An arginine on a surface loop stands out at this site on the C-type lectin domain of human oxidized low-density lipoprotein receptor 1: the starting antibody Fv meets it with a salt bridge, a hydrogen bond and close packing.

Target: HGENCYLFSSGSFNWEKSQEKCLSLDAKLLKINSTADLDFIQQAISYSSFPFWMGLSRRNPSYPWLWEDGSPLMPHLFRVRGAVSQTYPSGTCAYIQRGAVYAENCILAAFSICQ

Starting design: VH: EVQLVESGGGLVQPGGSLRLSCAASGFTFSSYAMNWVRQAPGKGLEWVGEINNKGPHTTTHYAESVKGRFTISRDDSKNSLYLQMNSLKTEDTAVYYCARLLPGRSDSDDDDDNEDPWGQGTTVTVSS VL: DIVMTQTPLSLSVTPGQPASISCKSSQSLVDFEGNTYLNWVLQKPGQSPQRLIYEVSNRDSGVPDRFSGSGSGTDFTLKISRVEAEDVGVYYCMQLFGLPTFGQGTKLEIK

Predicted structure:
Amino acid sequence: HGENCYLFSSGSFNWEKSQEKCLSLDAKLLKINSTADLDFIQQAISYSSFPFWMGLSRRNPSYPWLWEDGSPLMPHLFRVRGAVSQTYPSGTCAYIQRGAVYAENCILAAFSICQ
Amino acid sequence: EVQLVESGGGLVQPGGSLRLSCAASGFTFSSYAMNWVRQAPGKGLEWVGEINNKGPHTTTHYAESVKGRFTISRDDSKNSLYLQMNSLKTEDTAVYYCARLLPGRSDSDDDDDNEDPWGQGTTVTVSS
Amino acid sequence: DIVMTQTPLSLSVTPGQPASISCKSSQSLVDFEGNTYLNWVLQKPGQSPQRLIYEVSNRDSGVPDRFSGSGSGTDFTLKISRVEAEDVGVYYCMQLFGLPTFGQGTKLEIK
Repeated sequence: HGENCYLFSSGSFNWEKSQEKCLSLDAKLLKINSTADLDFIQQAISYSSFPFWMGLSRRNPSYPWLWEDGSPLMPHLFRVRGAVSQTYPSGTCAYIQRGAVYAENCILAAFSICQ
Repeated sequence: EVQLVESGGGLVQPGGSLRLSCAASGFTFSSYAMNWVRQAPGKGLEWVGEINNKGPHTTTHYAESVKGRFTISRDDSKNSLYLQMNSLKTEDTAVYYCARLLPGRSDSDDDDDNEDPWGQGTTVTVSS
Repeated sequence: DIVMTQTPLSLSVTPGQPASISCKSSQSLVDFEGNTYLNWVLQKPGQSPQRLIYEVSNRDSGVPDRFSGSGSGTDFTLKISRVEAEDVGVYYCMQLFGLPTFGQGTKLEIK
């Protein structure tokens, strides 16, 4: 099919280490390009309560949310919930949990999705 | 006050190399992405590339016209941004500016001068 | 890449008269929080560029109130209510929603 396979990590790491783990598998952290992509991921994690890092981050509140390739988050795909006004020294990263996307300090640990 | 000062420009032959520097002051350099922007004689502004402020492997992005030939780096301990230019072509002739390119206001408590100035630029001429 | 298109590319104005510059983006510059990542930059003759307006309509410190920005989504306008001789230069719109891109520039001259 046109989309690649997704890999769900077996371990929990901060965002940067999760990115490195994906790179070691010749992959990148999850990028959601469409509502179809979002629906698929939500279904794939529907039985899990774990948070999963994705390839979306924000340098600080004055910057837009950007995927690893520098492209912006399209506003119609989803909202990033949580303490989005907070400024963290290591930046703010997005994770998906129970079908919603949240902001959190990039140094905290979560599982991850590579693609 | 935010200040950015470029240096290292000069005359170089096609195929040559040159390294530009940008000294930053007046803000927490390590908290911001930094950019290079160039302007060919009589032309408009062209973004060259950026370097992110996150992680031990600082992410960079480049305009397609310079990808593979130019490398951006930063040294946060020296508040310095660098542009290594290799395999230079005559079309790389331009004034090169460094800039933060803030989307809005700085997240600084001293925001009375929350301007986003560019440097004065340094001229690169690629000519036989 | 997000393409920014300015019109006109050149503008000649009698002092005291208004001027208007249009900027259009190839896609919306608005995020889910309602932030719009469109800035205006002025490069006066012989000078480096300077930010004039950020986030569509907010003037930087020291920018006269005869400058105003407006627009939504993909269509943006910079207006000068009464052009003065010191306003000559090239005006660029710039988007910072994705990787930075600039419009072609609009050269403002005094008639």

All structures and binding outcomes here are computational estimates, and none has been measured. Binder residues are marked HC (heavy chain) or LC (light chain), and unmarked residues are the target's. Numbering is sequential along each chain.

## Round 1: HC 56 and 106

HC Pro56 in CDR-H2 grazes Glu16, while HC Ser106 in CDR-H3 has no lasting contact. What do HC p.Pro56Ser and HC p.Ser106Tyr do?

Result: Predicted binding is about the same, so neither is kept. The serine hydrogen-bonds to Glu16 and Glu20, and the tyrosine lies against Asn60, Ser62 and Tyr63. Losing the hydrogen bond from HC Asp107 to Thr87 may offset these gains.

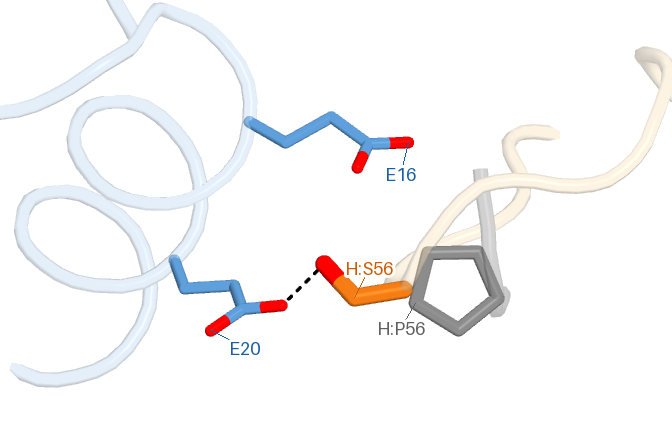
HC p.Pro56Ser with Glu16 and Glu20, showing the old side chain in gray, the new in orange and target residues in blue. Only one of the repeated predictions is pictured each time, with dashes for its possible hydrogen bonds; only those that persist from model to model count as bonds in the text.

## Round 2: CDR-H2

HC Asn52 hydrogen-bonds to the loop arginine, Arg59, and HC Gly55 and HC Pro56 brush Glu16. How do HC p.Asn52Lys, HC p.Gly55Ile and HC p.Pro56Lys fare?

Result: They are expected to hurt badly, and no reliable pose emerges. Lysine may repel Arg59, though replacing a flexible glycine could also strain the loop.

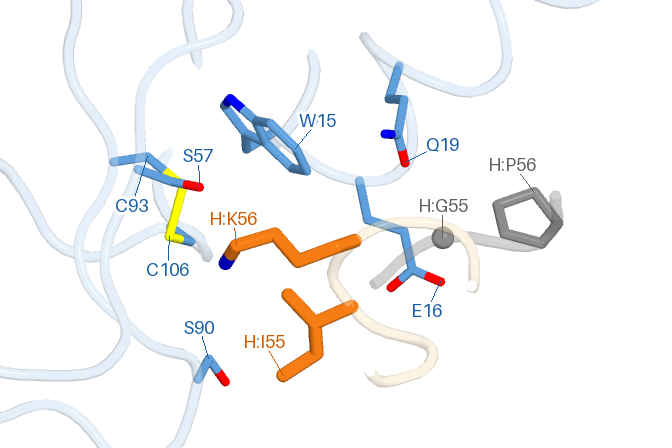
HC p.Pro56Lys and HC p.Gly55Ile with Trp15, Glu16 and Gln19, the old binder overlaid on the new pose.

## Round 3: Three loops

HC Glu50 forms the salt bridge with Arg59, HC Arg105 skims Ser62, and LC Phe97 in CDR-L3 rests on Pro64 and Pro72. What follows from HC p.Glu50Tyr, HC p.Arg105Gly and LC p.Phe97Val?

Result: Binding is predicted to weaken greatly, with the pose uncertain. Removing the charge opposite Arg59 and the ring covering the prolines are both plausible causes.

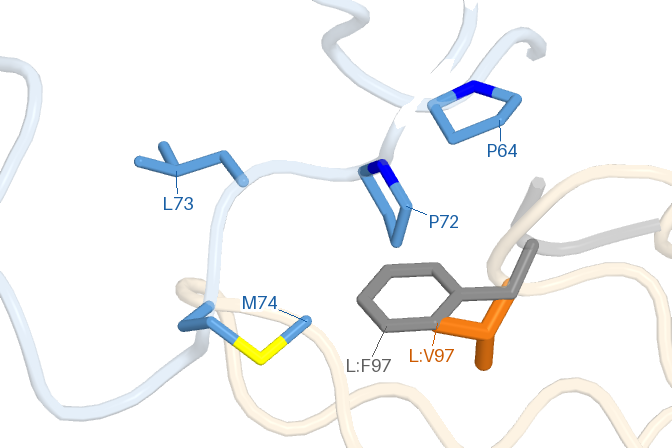
LC p.Phe97Val with Pro64 and Pro72.

## Round 4: A serine and two tyrosines

LC Phe32 in CDR-L1 nestles among Trp65, Leu73, Pro75, Arg79 and Val80, whereas HC His57 and HC Ser106 lack steady partners. What about HC p.His57Ser, HC p.Ser106Tyr and LC p.Phe32Tyr?

Result: The set is expected to help and becomes the working design. LC Tyr32 keeps most of the packing and adds a hydrogen bond to the Val80 backbone, while HC Tyr106 meets Asn60 and Ser62. A ring with a polar tip seems suited to the largely nonpolar patch around Val80, but no mutation can take sole credit.

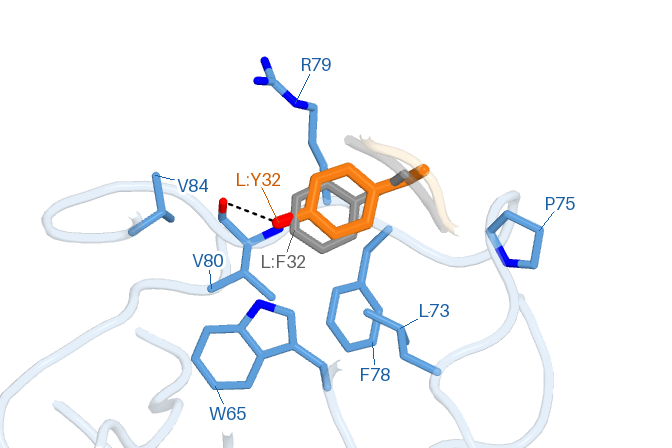
LC p.Phe32Tyr with Trp65, Leu73, Pro75, Arg79 and Val80.

## Round 5: Two rings

HC Pro103 leans on Tyr63, and LC Tyr32 occupies the Val80 patch. How does binding respond to HC p.Pro103Asn and LC p.Tyr32Ile?

Result: The pair is predicted to weaken it sharply, leaving no trustworthy pose. Isoleucine lacks both ring and hydroxyl, and losing proline may loosen CDR-H3.

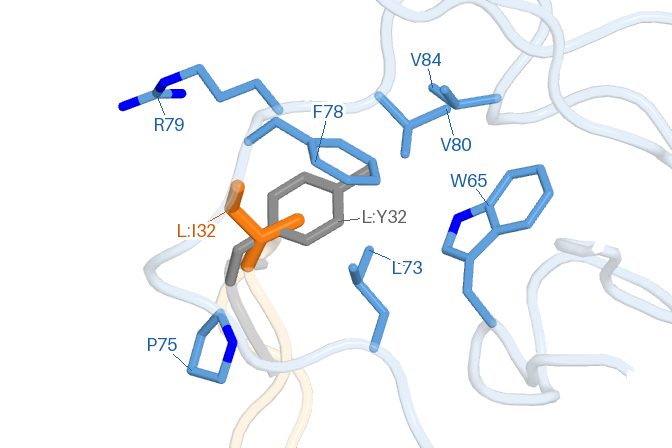
LC p.Tyr32Ile with Leu73, Pro75, Arg79 and Val80.

## Round 6: HC 56, 58 and 102

HC Pro56 now sits against Trp15, HC Thr58 has no stable contact, and HC Leu102 just reaches Tyr63. What comes of HC p.Pro56Ser, HC p.Thr58Ser and HC p.Leu102Arg?

Result: They are predicted to strengthen binding and are carried forward. Neither serine holds the target and the arginine only grazes Tyr63, so contacts do not explain the gain.

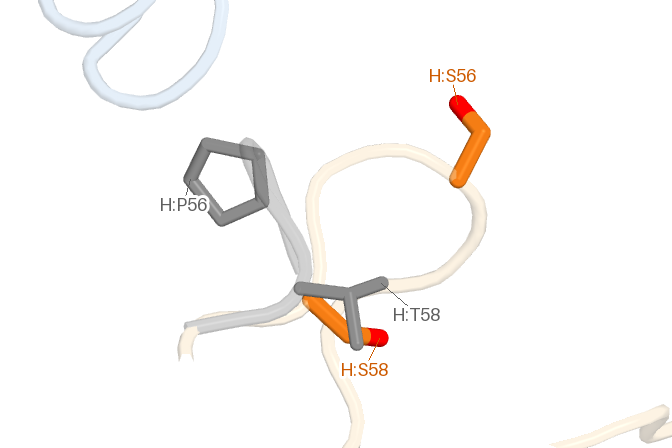
HC p.Pro56Ser and HC p.Thr58Ser, the old binder overlaid on the new pose.

## Round 7: Across the HC loops

HC Ala33 in CDR-H1 touches Arg59, HC Lys54 lies on Trp15, and HC Asp109 lacks a target partner. Do HC p.Ala33Val, HC p.Lys54Arg and HC p.Asp109Ser help or hurt?

Result: They are expected to hurt. Valine reaches Tyr63 as well as Arg59, but the new arginine leaves Trp15 and HC Tyr106 slips off Asn60 and Pro61. The lost packing may outweigh the additions.

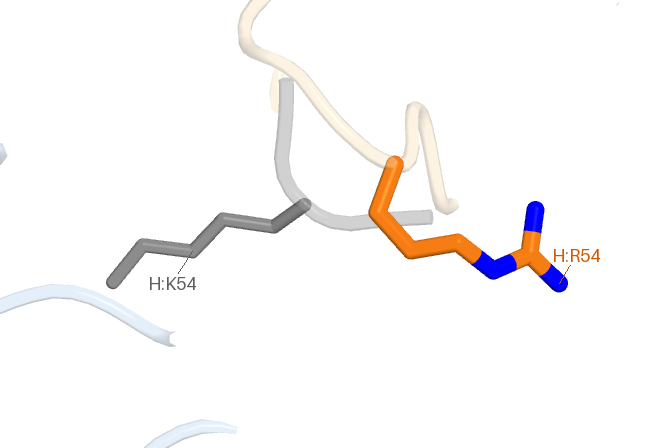
HC p.Lys54Arg, the old binder overlaid on the new pose.

## Round 8: HC 31, 56 and 106

HC Ser31 and HC Ser56 make no lasting contact, while HC Tyr106 covers Asn60 and Pro61. What happens with HC p.Ser31Asp, HC p.Ser56Pro and HC p.Tyr106Lys?

Result: Little change is predicted, and the working design stands. The pose shifts, with proline settling against Trp15 and nearby residues while lysine merely skims Ser62, perhaps trading one contact area for another.

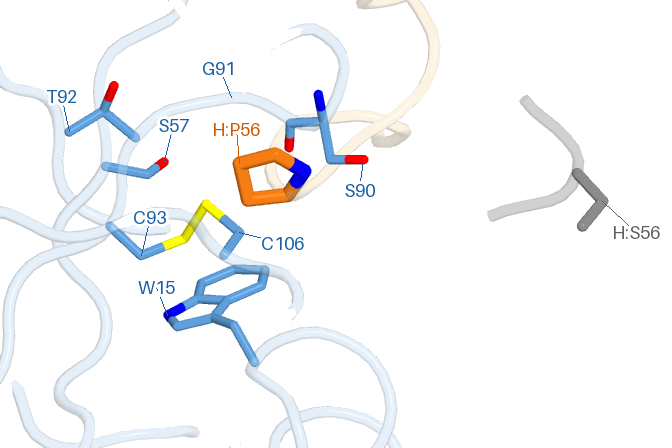
HC p.Ser56Pro with target Trp15, Ser57, Gly91, Cys93 and Cys106, the old binder overlaid on the new pose.

## Round 9: The LC loops

LC Asn35 brushes Arg58, LC Tyr37 presses on Tyr63 and Pro64, and LC Leu99 covers Gly70. How do LC p.Asn35Tyr, LC p.Tyr37Phe and LC p.Leu99Arg fare?

Result: Much weaker binding is predicted, without a dependable pose. Tyrosine may crowd Arg58, or the new arginine may bury a charge against Gly70.

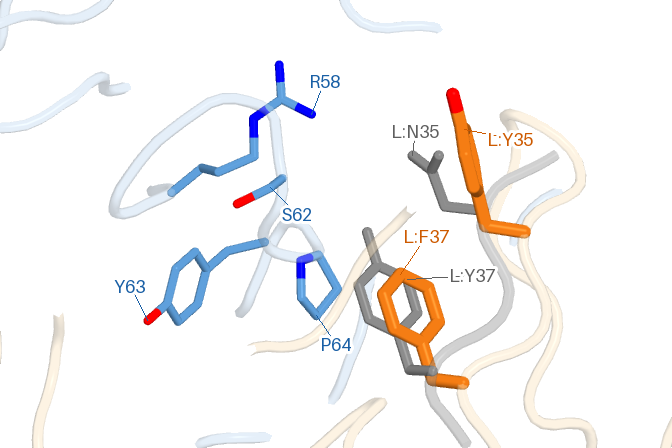
LC p.Tyr37Phe and LC p.Asn35Tyr with Arg58, Tyr63 and Pro64.

## Round 10: HC 52 and 109

HC Asn52 hydrogen-bonds to Arg59, and HC Asp109 remains unengaged. What do HC p.Asn52Glu and HC p.Asp109Ser bring?

Result: The pair is predicted to weaken binding. Glutamate forms a salt bridge with Arg59, but HC Lys54 also ends up near that arginine, where repulsion may cancel the benefit.

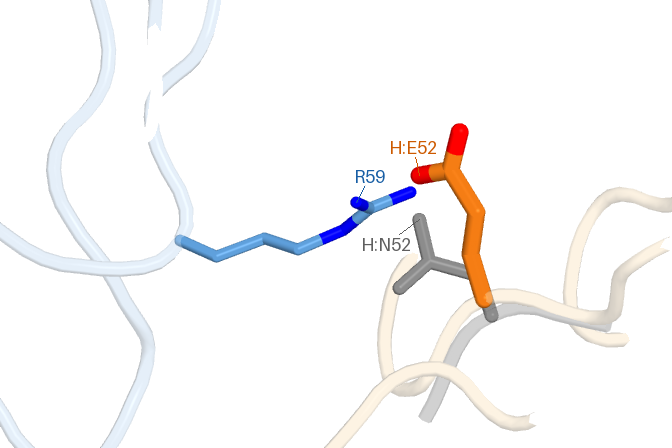
HC p.Asn52Glu with Arg59.

## Round 11: Three lysines

HC Tyr106 contacts Asn60 and Pro61, LC Tyr32 fills the Val80 patch, and LC Asn58 in CDR-L2 has no regular partner. What of HC p.Tyr106Lys, LC p.Tyr32Lys and LC p.Asn58Lys?

Result: These are expected to hurt severely, and the binder cannot be placed reliably. Round 8 tolerated HC Lys106, so suspicion falls on replacing the LC ring with a charge.

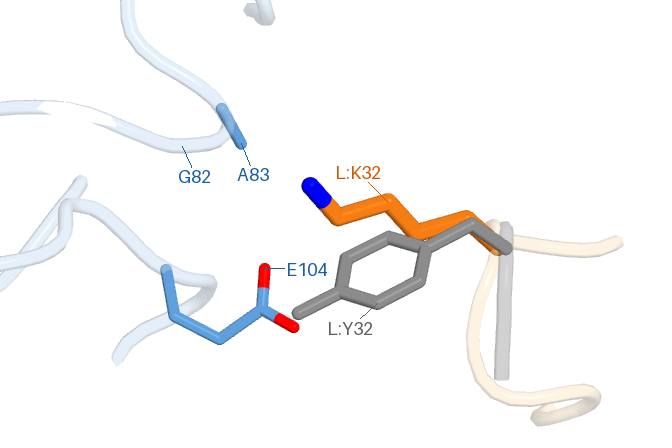
LC p.Tyr32Lys with Gly82, Ala83 and Glu104, the old binder overlaid on the new pose.

## Round 12: HC 104, LC 37 and 99

HC Gly104 grazes Ser62, LC Tyr37 rests on Tyr63 and Pro64, and LC Leu99 on Gly70. Where do HC p.Gly104Asn, LC p.Tyr37Leu and LC p.Leu99His lead?

Result: Predicted binding weakens steeply, and the pose is doubtful. Both LC positions also changed in round 9, suggesting that their packing matters, though neither is tested alone.

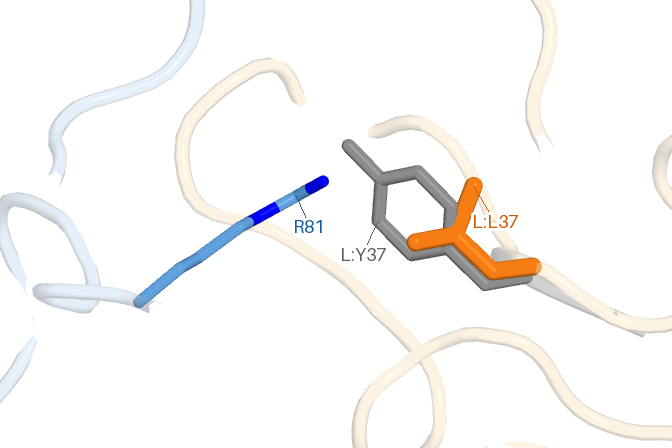
LC p.Tyr37Leu with Arg81, the old binder overlaid on the new pose.

## Round 13: Charge in CDR-H3

HC Arg105 skims Ser62, HC Tyr106 lies over Asn60 and Pro61, and HC Glu115 holds nothing on the target. What changes with HC p.Arg105Asp, HC p.Tyr106Asp and HC p.Glu115Gly?

Result: The expected effect is neutral, and none is adopted. HC Asp106 hydrogen-bonds to Asn60 and HC Lys54 gains a salt bridge with Glu16, possibly compensating for the missing ring.

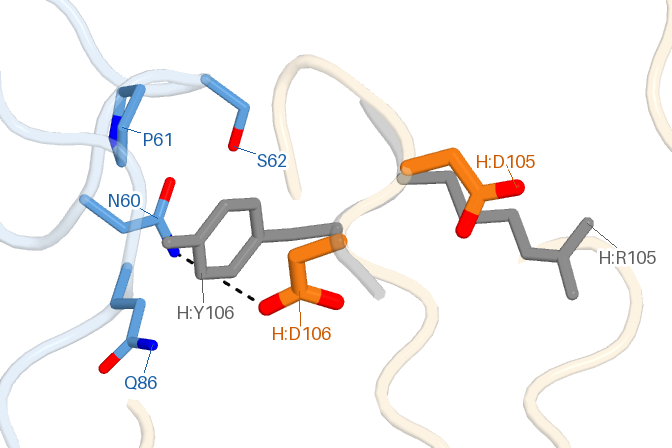
HC p.Tyr106Asp and HC p.Arg105Asp with Asn60, Pro61 and Ser62.

## Round 14: CDR-H1

Neither HC Ser31 nor HC Tyr32 steadily touches the target in the working design. What do HC p.Ser31Lys and HC p.Tyr32Glu do?

Result: They are expected to help slightly and join the working design. Neither new residue engages the target, leaving the small gain unexplained.

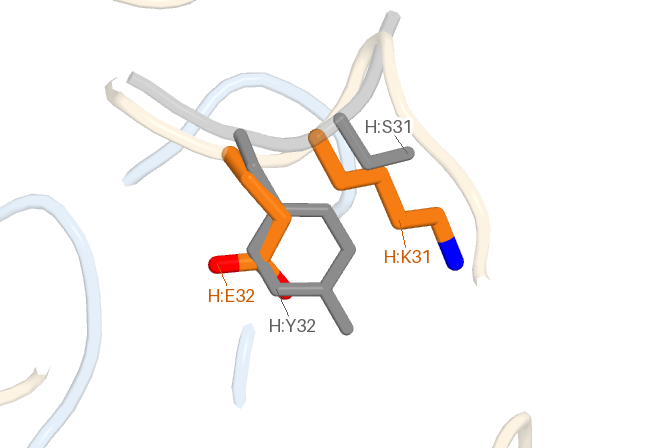
A close-up of HC p.Tyr32Glu and HC p.Ser31Lys.

## Round 15: HC 52 and 116

HC Asn52 lies against Arg59 and hydrogen-bonds to it, while HC Asp116 has no lasting contact. How does HC p.Asn52Glu fare alongside HC p.Asp116Ser?

Result: Predicted binding hardly moves, so the pair is dropped. The salt bridge with Arg59 forms again, but contacts with Ser62, Gly70 and Val80 are lost elsewhere. With HC Glu50 already present, another acid may add little.

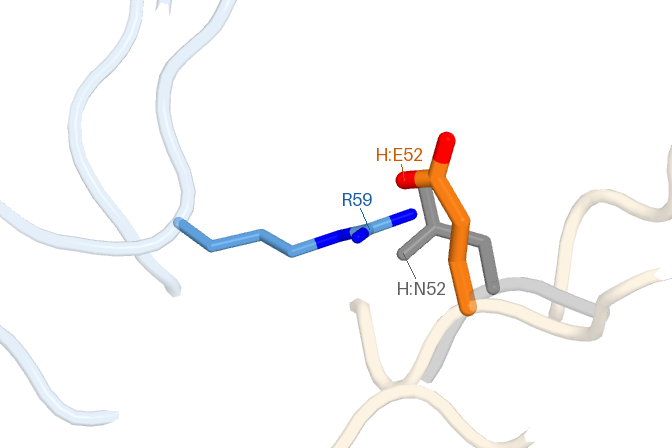
HC p.Asn52Glu beside Arg59.

## Round 16: Two acids and a tyrosine

HC Glu50 pairs with Arg59, HC Tyr106 rests on Asn60, and LC Asp31 lightly meets Arg58 and Pro75. What follows HC p.Glu50Asp, HC p.Tyr106Thr and LC p.Asp31Tyr?

Result: They are predicted to weaken binding greatly, with no convincing pose. The shorter aspartate may fail to reach Arg59, and the new tyrosine may crowd Arg58.

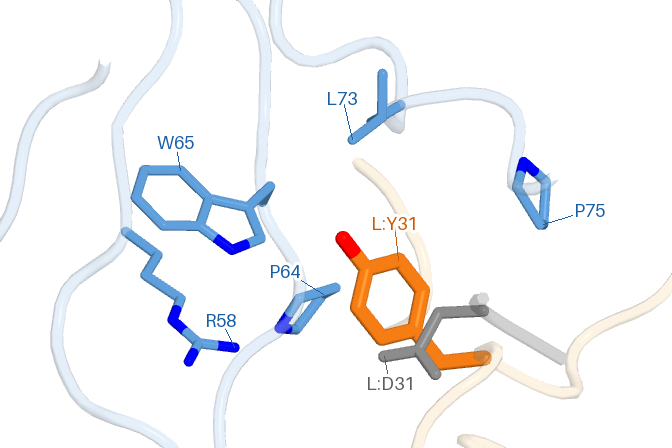
LC p.Asp31Tyr with Arg58, Trp65 and Pro75.

## What the predictions favor

The best design combines rounds 4, 6 and 14: VH: EVQLVESGGGLVQPGGSLRLSCAASGFTFSKEAMNWVRQAPGKGLEWVGEINNKGSSSTTHYAESVKGRFTISRDDSKNSLYLQMNSLKTEDTAVYYCARLRPGRYDSDDDDDNEDPWGQGTTVTVSS VL: DIVMTQTPLSLSVTPGQPASISCKSSQSLVDYEGNTYLNWVLQKPGQSPQRLIYEVSNRDSGVPDRFSGSGSGTDFTLKISRVEAEDVGVYYCMQLFGLPTFGQGTKLEIK

It is predicted to bind far better than the starting design, though its modelled interface is only moderately confident.

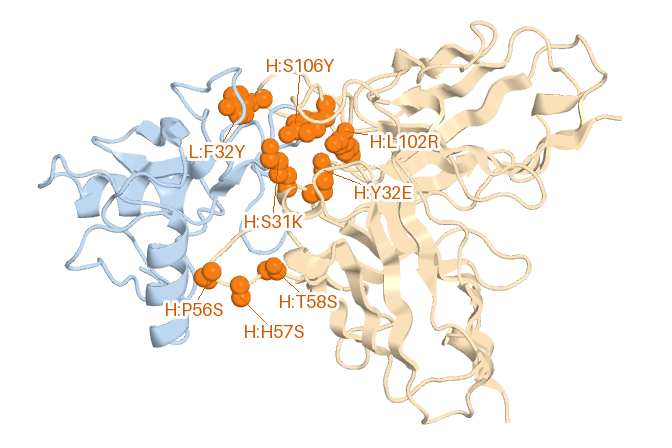
The final complex, with the target pale blue, the binder pale orange and side chains that differ from the start as orange spheres.

The predictions favor an acid for each of two neighboring target arginines: HC Glu50 for Arg59, supported by neutral HC Asn52 and small HC Ala33, and LC Glu33 for Arg58. They also favor aromatic rings on the proline-rich surface, with LC Tyr32 in the Val80 patch, LC Tyr37 on Tyr63 and Pro64, and LC Phe97 on Pro64 and Pro72. Nonpolar LC Leu99 and HC Pro103 add packing, while framework HC His61 hydrogen-bonds to the backbone at Glu68 and Gly70. HC positions 56 and 106 appear more permissive.

Because the mutations come in groups, the cautions are inferences: avoid positive charge near Arg59, shortening or removing HC Glu50, and replacing the LC rings or LC Leu99 with smaller or more polar side chains that give up their packing. An added hydrogen bond or salt bridge is no assurance of stronger predicted binding.